Designing a minibinder against a putative thioredoxin from Jenstvirus jenst

The target, a putative thioredoxin from Jenstvirus jenst (possibly one domain of it): MQVLNFLDTRCSPCKQLTLKLEKIAEARGLTIEEIDIEQNPSLAEKHSVMSVPTVVLVKAEVEVGRFVGDQPEAVIAAHVDQALNT

The starting minibinder, 89 residues long: GKPMGEEAEELFEEMMEDLPDVRESLPKPRQEEFRQAIKFWIENAKDEEELEYSIGYILYQAARDILSKKEMKEIVEFAKEIYKVVQAQ

Folding the sequences together gives this model.
């Protein structure tokens, strides 16, 4: 499963989310792809990203989950686990 | 950030009602995401510069094929007025 973390270098909520997401992903043996929306506008468009942070979860090129904004750690883990079971 | 009060919520709903074509052009999950992203930034932007950038990005990604640049700017200015109401609470 791919974990796509869409962010912007000026985005304070992105930093908070990234810290939580890294812990959750490491515990599950997942790697995170950090995607700067200004450096990768086509990829942001492909995934219909309209705000940061946005996390998109992909299995075999199919989106299996997503969430927007900084979230409590338990909520992030629930999204990731649900996508793993999809 | 500051939650919207009653006055700011009424203005926010007015802004959302002015955008029916934008919302209807999006898949249903993206419609709710659009609404929540705009609300998030009105409540949580550190200043008007961050607000303008963040709202502008949302509008370009969701509505560049539906709204002119002038219309987007007008919506950004409306969002800034709501932000001022929130900050004054």
């Amino acid at each position: 499963m791919q974990v796509l973390n869409f962010l912007d270098t000026r985005c304070s909520p992105c930093k908070q989310l990234t810290l939580k997401l890294e812990k959750i992903a490491e515990a599950r043996g997942l790697t995170i792809e950090e995607i700067d929306i200004e450096q990768n506008p086509s990829l942001a468009e492909k995934h219909s990203v309209m705000s940061v942070p946005t996390v998109v979860l992909v299995k075999a090129e199919v989106e299996v989950g997503r969430f927007v904004g900084d979230q409590p750690e338990a909520v992030i883990a629930a999204h990731v686990d649900q996508a793993l079971n999809t | 950030g500051k939650p919207m009060g009653e006055e700011a919520e009424e203005l926010f709903e007015e802004m959302m009602e002015d955008l029916p074509d934008v919302r209807e052009s999006l898949p249903k999950p993206r419609q709710e995401e659009f609404r929540q992203a705009i609300k998030f930034w009105i409540e949580n932007a550190k200043d008007e510069e961050e607000l303008e950038y963040s709202i502008g990005y949302i509008l370009y990604q969701a509505a560049r094929d539906i709204l002119s640049k002038k219309e987007m700017k007008e919506i950004v200015e409306f969002a800034k007025e709501i932000y001022k109401v929130v900050q004054a609470q």

All structures and outcomes here are computed predictions, and none has been measured.

The site is mostly loop, centered on the target's M50. Binder residues R30 and F34 in helix 3, and Y57, I58 and Q61 in helix 4, gather around that methionine, while the binder's F40 and W41 lie against target P13. Polar contacts complete the interface: binder E33 and R64 form salt bridges with target R66 and E45, respectively, and binder Y53 hydrogen-bonds to target E38. Each variant is built on and compared with the current lead, initially the starting design.

1. Within the binder, the F34Y change sharply decreases its predicted affinity for the target. F34, in helix 3, rests against target M50, but with tyrosine there the binder has no reliable placement. The only addition is a hydroxyl, so a likely cause is the cost of fitting a polar group into a close, greasy contact.

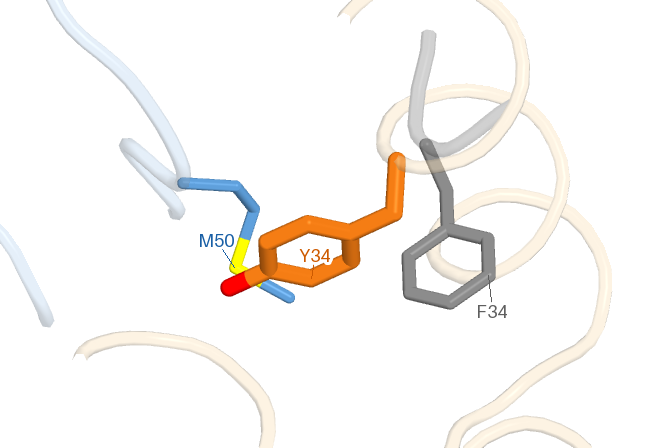
F34Y beside target M50, with the old side chain in gray, the new one in orange and target residues in blue. In every panel, a dashed line is a polar contact in that particular model; a bond that most other predictions lack is treated as absent in the text.

2. Bottom line on E6D, L26Y and Y57N: much poorer predicted binding. The complex can no longer be modelled with confidence. Binder E6 in helix 1 has no lasting target contact and loop residue L26 only grazes target M50, whereas Y57 in helix 4 covers target I37, M50 and S51. Losing that broad ring is the natural suspect, though the mutations are not tested separately.

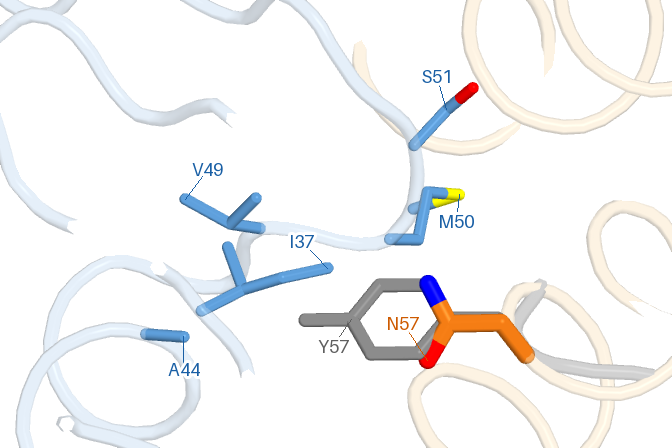
Y57N, laid onto the earlier design's pose, with target I37, A44, V49, M50 and S51.

3. Basically, F34M pushes predicted binding upward. The new methionine keeps the contact with target M50, which binder E33 now touches too. Binder R30 stops leaning on target R66, a like charge, and instead meets target S48 and hydrogen-bonds to its backbone. A flexible nonpolar chain may let helix 3 settle more comfortably than a rigid ring does. This variant becomes the current lead.

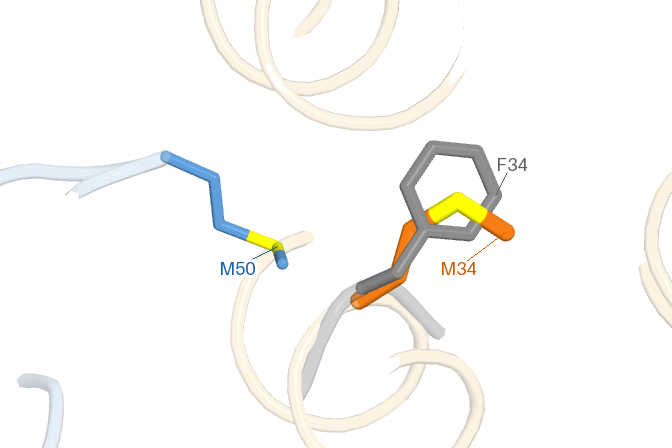
F34M next to target M50.

4. The binder with R30L, Y53N and I58M is expected to bind far less avidly than the current lead. No dependable docking emerges. In the lead, binder R30 hydrogen-bonds to the backbone of target S48, Y53 to target E38, and I58 sits against target M50 and S51. Leucine cannot make arginine's side-chain bond and asparagine has less reach than tyrosine, but any of the three mutations could contribute.

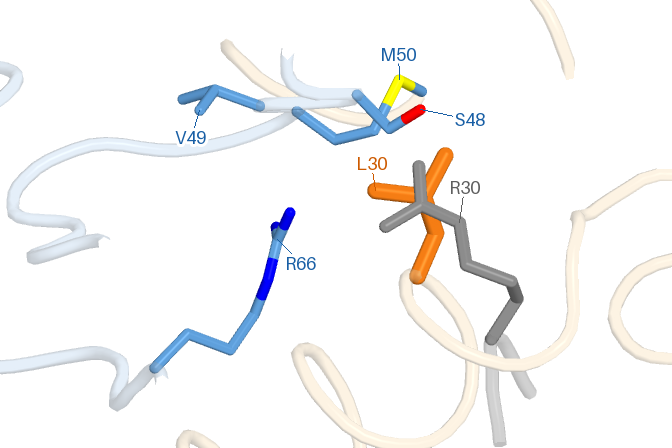
R30L with target S48, V49, M50 and R66.

5. After E33D, the predicted affinity for the target is much lower. This helix 3 residue keeps its salt bridge to target R66 and its contact with V68, but, one methylene shorter, no longer reaches M50. Binder R30 also leaves target S48 to press against R66, and binder W41 loses its packing against target V52. Keeping the charge is evidently not enough here, perhaps because the shorter chain shifts its neighbors.

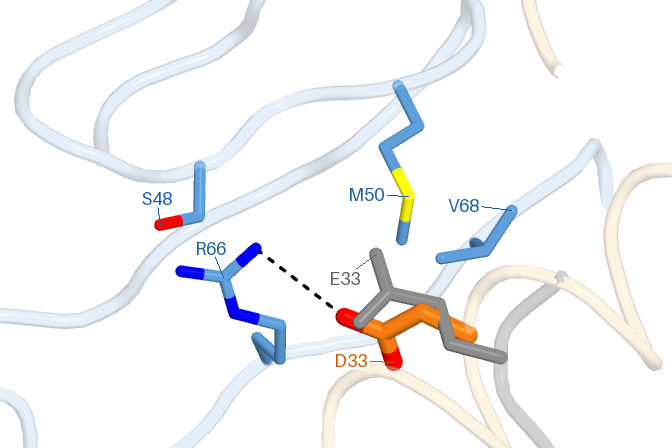
E33D with target S48, M50, R66 and V68.

6. Within the binder, the S54R and Q61M changes increase its predicted affinity. Both are in helix 4. S54 has no stable partner, while arginine reaches target D8 to form a salt bridge. M61 retains glutamine's contact with target M50 and adds packing against E45. Either gain could outweigh the losses, which include binder F40's contacts with target G69 and D70 and binder W41's hydrogen bond to the target V52 backbone. Both mutations join F34M in the current lead.

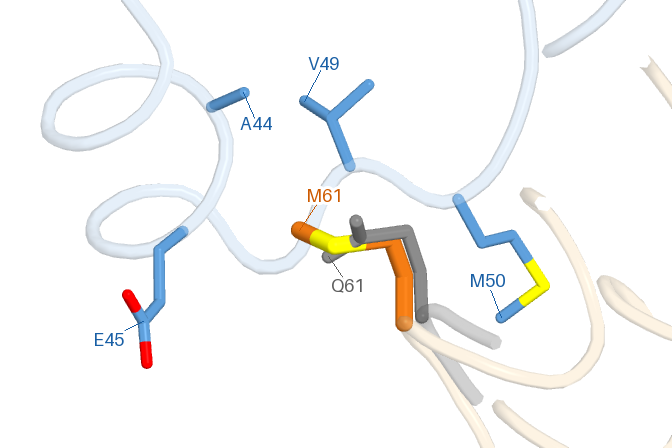
Q61M with target A44, E45, V49 and M50.

7. Bottom line on M34R and F40W: poorer binding in the prediction. These helix 3 positions still touch target M50 and P13, respectively. Binder Y53 gains a hydrogen bond to target R10, but binder R30 lets go of target S48, and binder W41 of target C11. A charge beside the nonpolar M50 is plausibly unfavorable, although the bulkier tryptophan could share the blame.

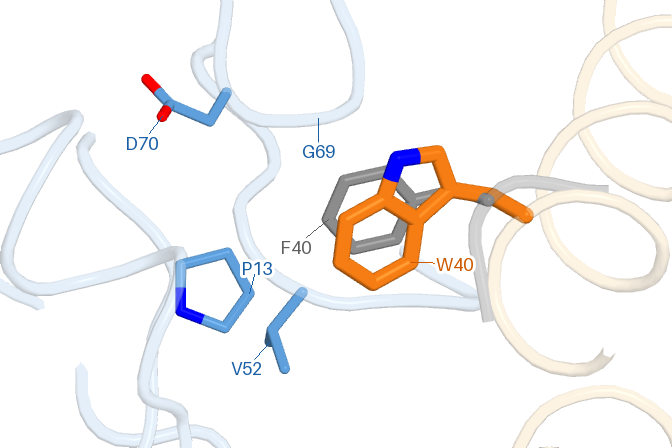
F40W with target P13, V52, G69 and D70.

8. Basically, R30E with R54K pushes predicted binding steeply downward. The binder finds no convincing position on the target. Reversing the charge at binder position 30 might look attractive near target R66, but it removes the arginine that bonds to the target's S48 backbone. Lysine at 54 stays positive, yet may pair less well with target D8. Without a trustworthy structure, both explanations are guesses.

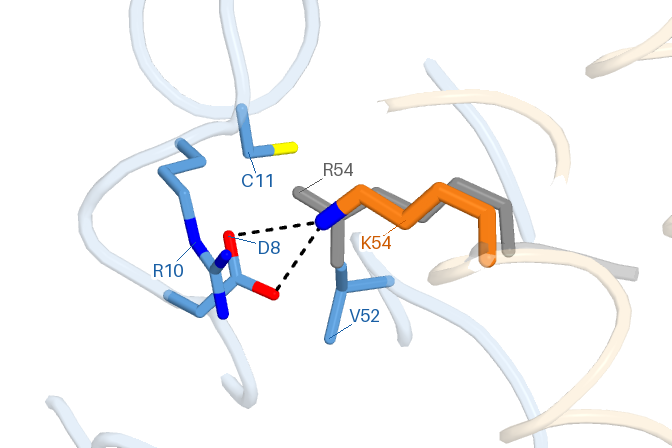
R54K with target D8, R10, C11 and V52.

9. The binder with E33D, E50Y and R54K should, by prediction, bind much less avidly than the current lead. Its placement is again uncertain. E33D has already hurt on its own, and R54K alters the salt bridge partner of target D8. Binder E50, in helix 4, only brushes target R10, though tyrosine would remove any attraction between their charges.

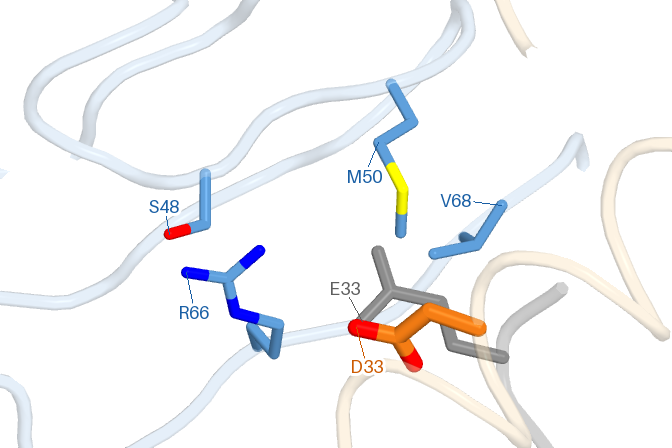
E33D near target S48, M50, R66 and V68.

10. After W41F and R54F, the computed affinity is lower. Binder W41 touches target C11, P13 and V52 and hydrogen-bonds to S51, and the smaller phenylalanine keeps only V52. F54 spreads over target D8, R10, C11 and V52 but cannot form the salt bridge. Binder F40 regains target G69 and D70, yet the added packing apparently fails to replace what tryptophan and arginine supply.

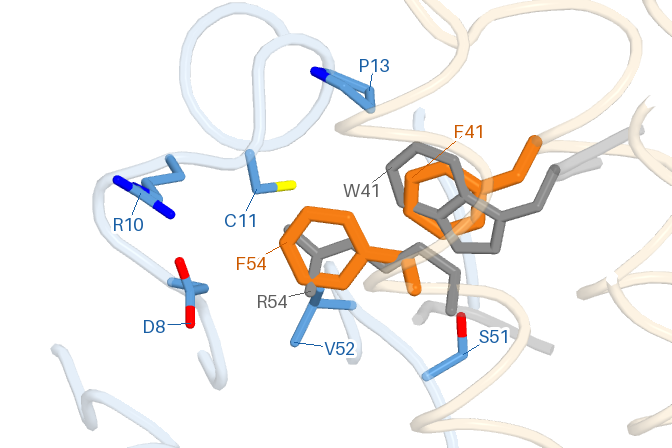
R54F and W41F with target D8, R10, C11, P13, S51 and V52.

11. Within the binder, the M34F and R54S changes greatly decrease its modelled affinity. Both restore starting residues, leaving only Q61M. F34 still meets target M50, but serine loses the bridge to target D8, binder R30 moves from target S48 back to R66, and binder E33 comes off target M50. This suggests that M34, R54 or both matter, and that M61 cannot sustain the lead's performance alone.

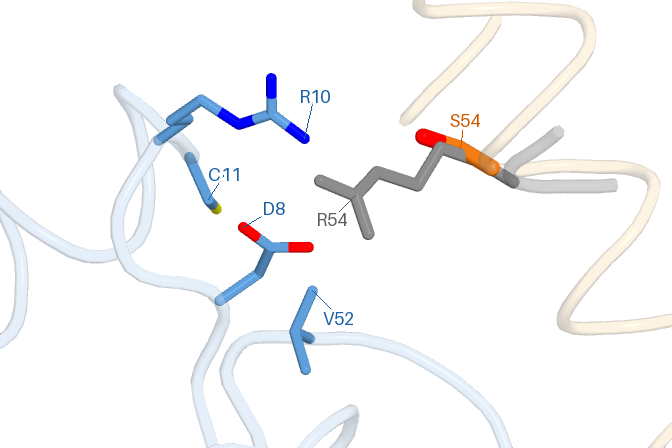
R54S with target D8, R10, C11 and V52.

12. Bottom line on E33Q and A62F: far weaker predicted binding. Neutral Q33 gives up target R66 and V68, and hydrogen-bonds to the target's S48 backbone instead. In helix 4, A62 touches only target M50, while F62 also reaches E45, S48 and V49. More contact does not guarantee a better fit: the lost salt bridge may be costly, or the large ring may push the binder into a poorer position.

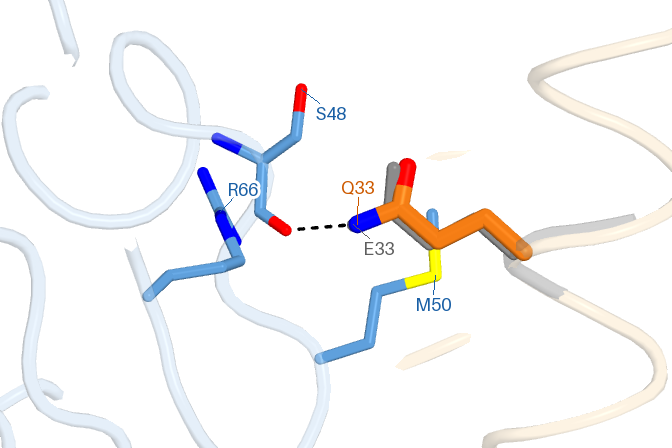
E33Q, with the old binder laid onto the new pose, beside target S48, M50 and R66.

13. Basically, the combination of E9Q, E33D and A37G moves predicted binding upward. Position 9, in helix 1, has no steady target contact either way. D33 behaves as in variant 5, holding target R66 and V68 while losing M50, and G37 only skims target S51 and V68. Binder Q36 now packs against target V68 and binder F40 against target P53, although the hydrogen bonds from binder R30 to target S48 and from binder W41 to target S51 disappear. Removing alanine's methyl may let helix 3 sit closer and suit the shorter aspartate, but nothing isolates that effect. All three mutations enter the current lead.

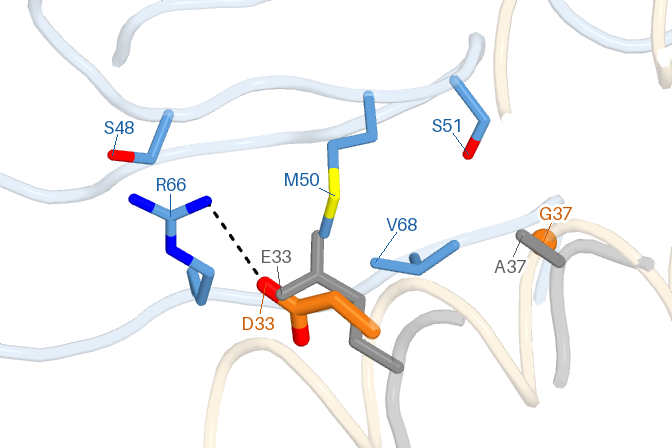
E33D and A37G with target S48, M50, S51, R66 and V68.

14. The binder with E50A and R54M is predicted to bind far less avidly than the current lead. No well-defined complex results. These helix 4 mutations remove both R54's salt bridge to target D8 and the negative charge that grazes target R10. Uncharged side chains probably complement this charged loop less well here, though the share of each mutation is unknown.

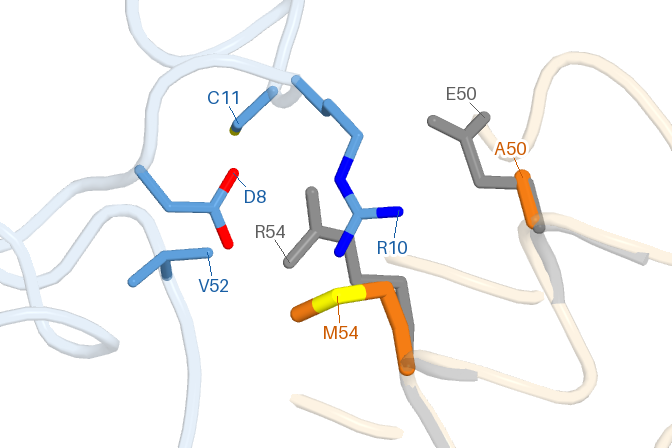
R54M and E50A, laid onto the earlier design's pose, with target D8, R10, C11 and V52.

15. After R54A and M61K, the expected affinity is lower. Alanine cannot reach target D8. K61 forms a salt bridge with target E45 and still touches M50, but lacks methionine's contact with A44, and binder M34 and A62 both lose target M50. The new bridge seems not to repay the lost one and the thinner packing.

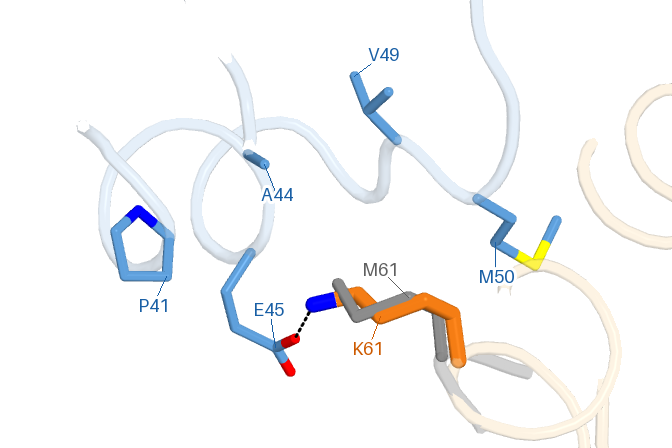
M61K with target P41, A44, E45, V49 and M50.

16. Within the binder, the R54Y, I58T and M61F changes leave predicted affinity about the same. Y54 replaces the salt bridge with a hydrogen bond to target D8 and also touches V52. T58 trades isoleucine's contact with target S51 for packing and a backbone hydrogen bond at M50. F61 loses target A44 but covers E45, S48, V49 and M50, while binder A62 comes off that methionine. Gains and losses appear to balance, and the current lead stays.

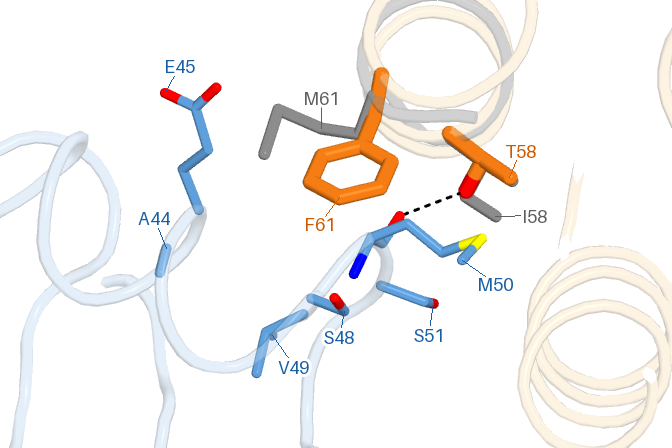
M61F and I58T with target A44, E45, S48, V49, M50 and S51.

The best design overall is variant 13, which carries E9Q, E33D, F34M, A37G, S54R and Q61M. Its interface is modelled with confidence, and it is predicted to bind far better than the starting design.

Its sequence: GKPMGEEAQELFEEMMEDLPDVRESLPKPRQEDMRQGIKFWIENAKDEEELEYRIGYILYMAARDILSKKEMKEIVEFAKEIYKVVQAQ

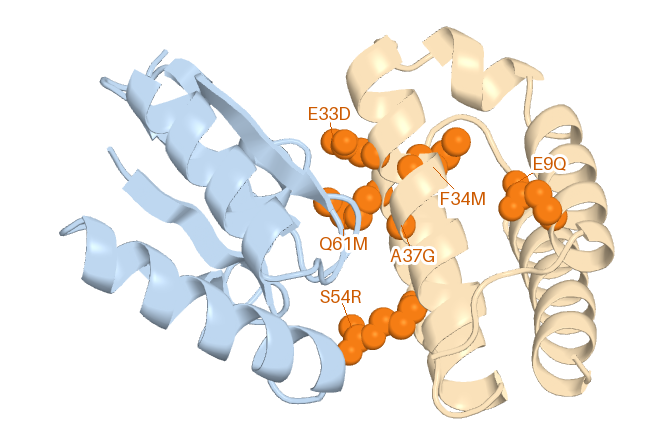
The whole final complex, with the target in pale blue, the binder in pale orange and side chains that differ from the start as orange spheres.

So what does this target want? The predictions favor a largely nonpolar cradle for target M50, built from binder M34, Y57, M61 and A62, with I58 against the neighboring S51. Position 34 has the cleanest evidence: methionine beats phenylalanine, and tyrosine is much worse. At 61, methionine serves well, and phenylalanine is tolerated in one combination. Over the target's C11, P13, V52 and P53, the favored binder pair is F40 and W41.

Around that core, the predictions favor matched polar partners: an acid at binder 33 for target R66, R54 for target D8, and the retained Y53 and R64 for target E38 and E45. Position 54 never changes alone, but the only variant that replaces its arginine without falling behind keeps a hydrogen bond to D8 through tyrosine. The acid's best length depends on context, since E33D hurts alone yet belongs to an improvement alongside E9Q and A37G.

The predictions argue against a hydroxyl or charge at binder 34 and against shrinking W41, Y53 or Y57. They also disfavor replacing R30, neutralizing 33 while enlarging 62, and leaving target D8 without a partner. Apart from F34Y, those warnings come from combined mutations, so they apply most firmly to the combinations tried.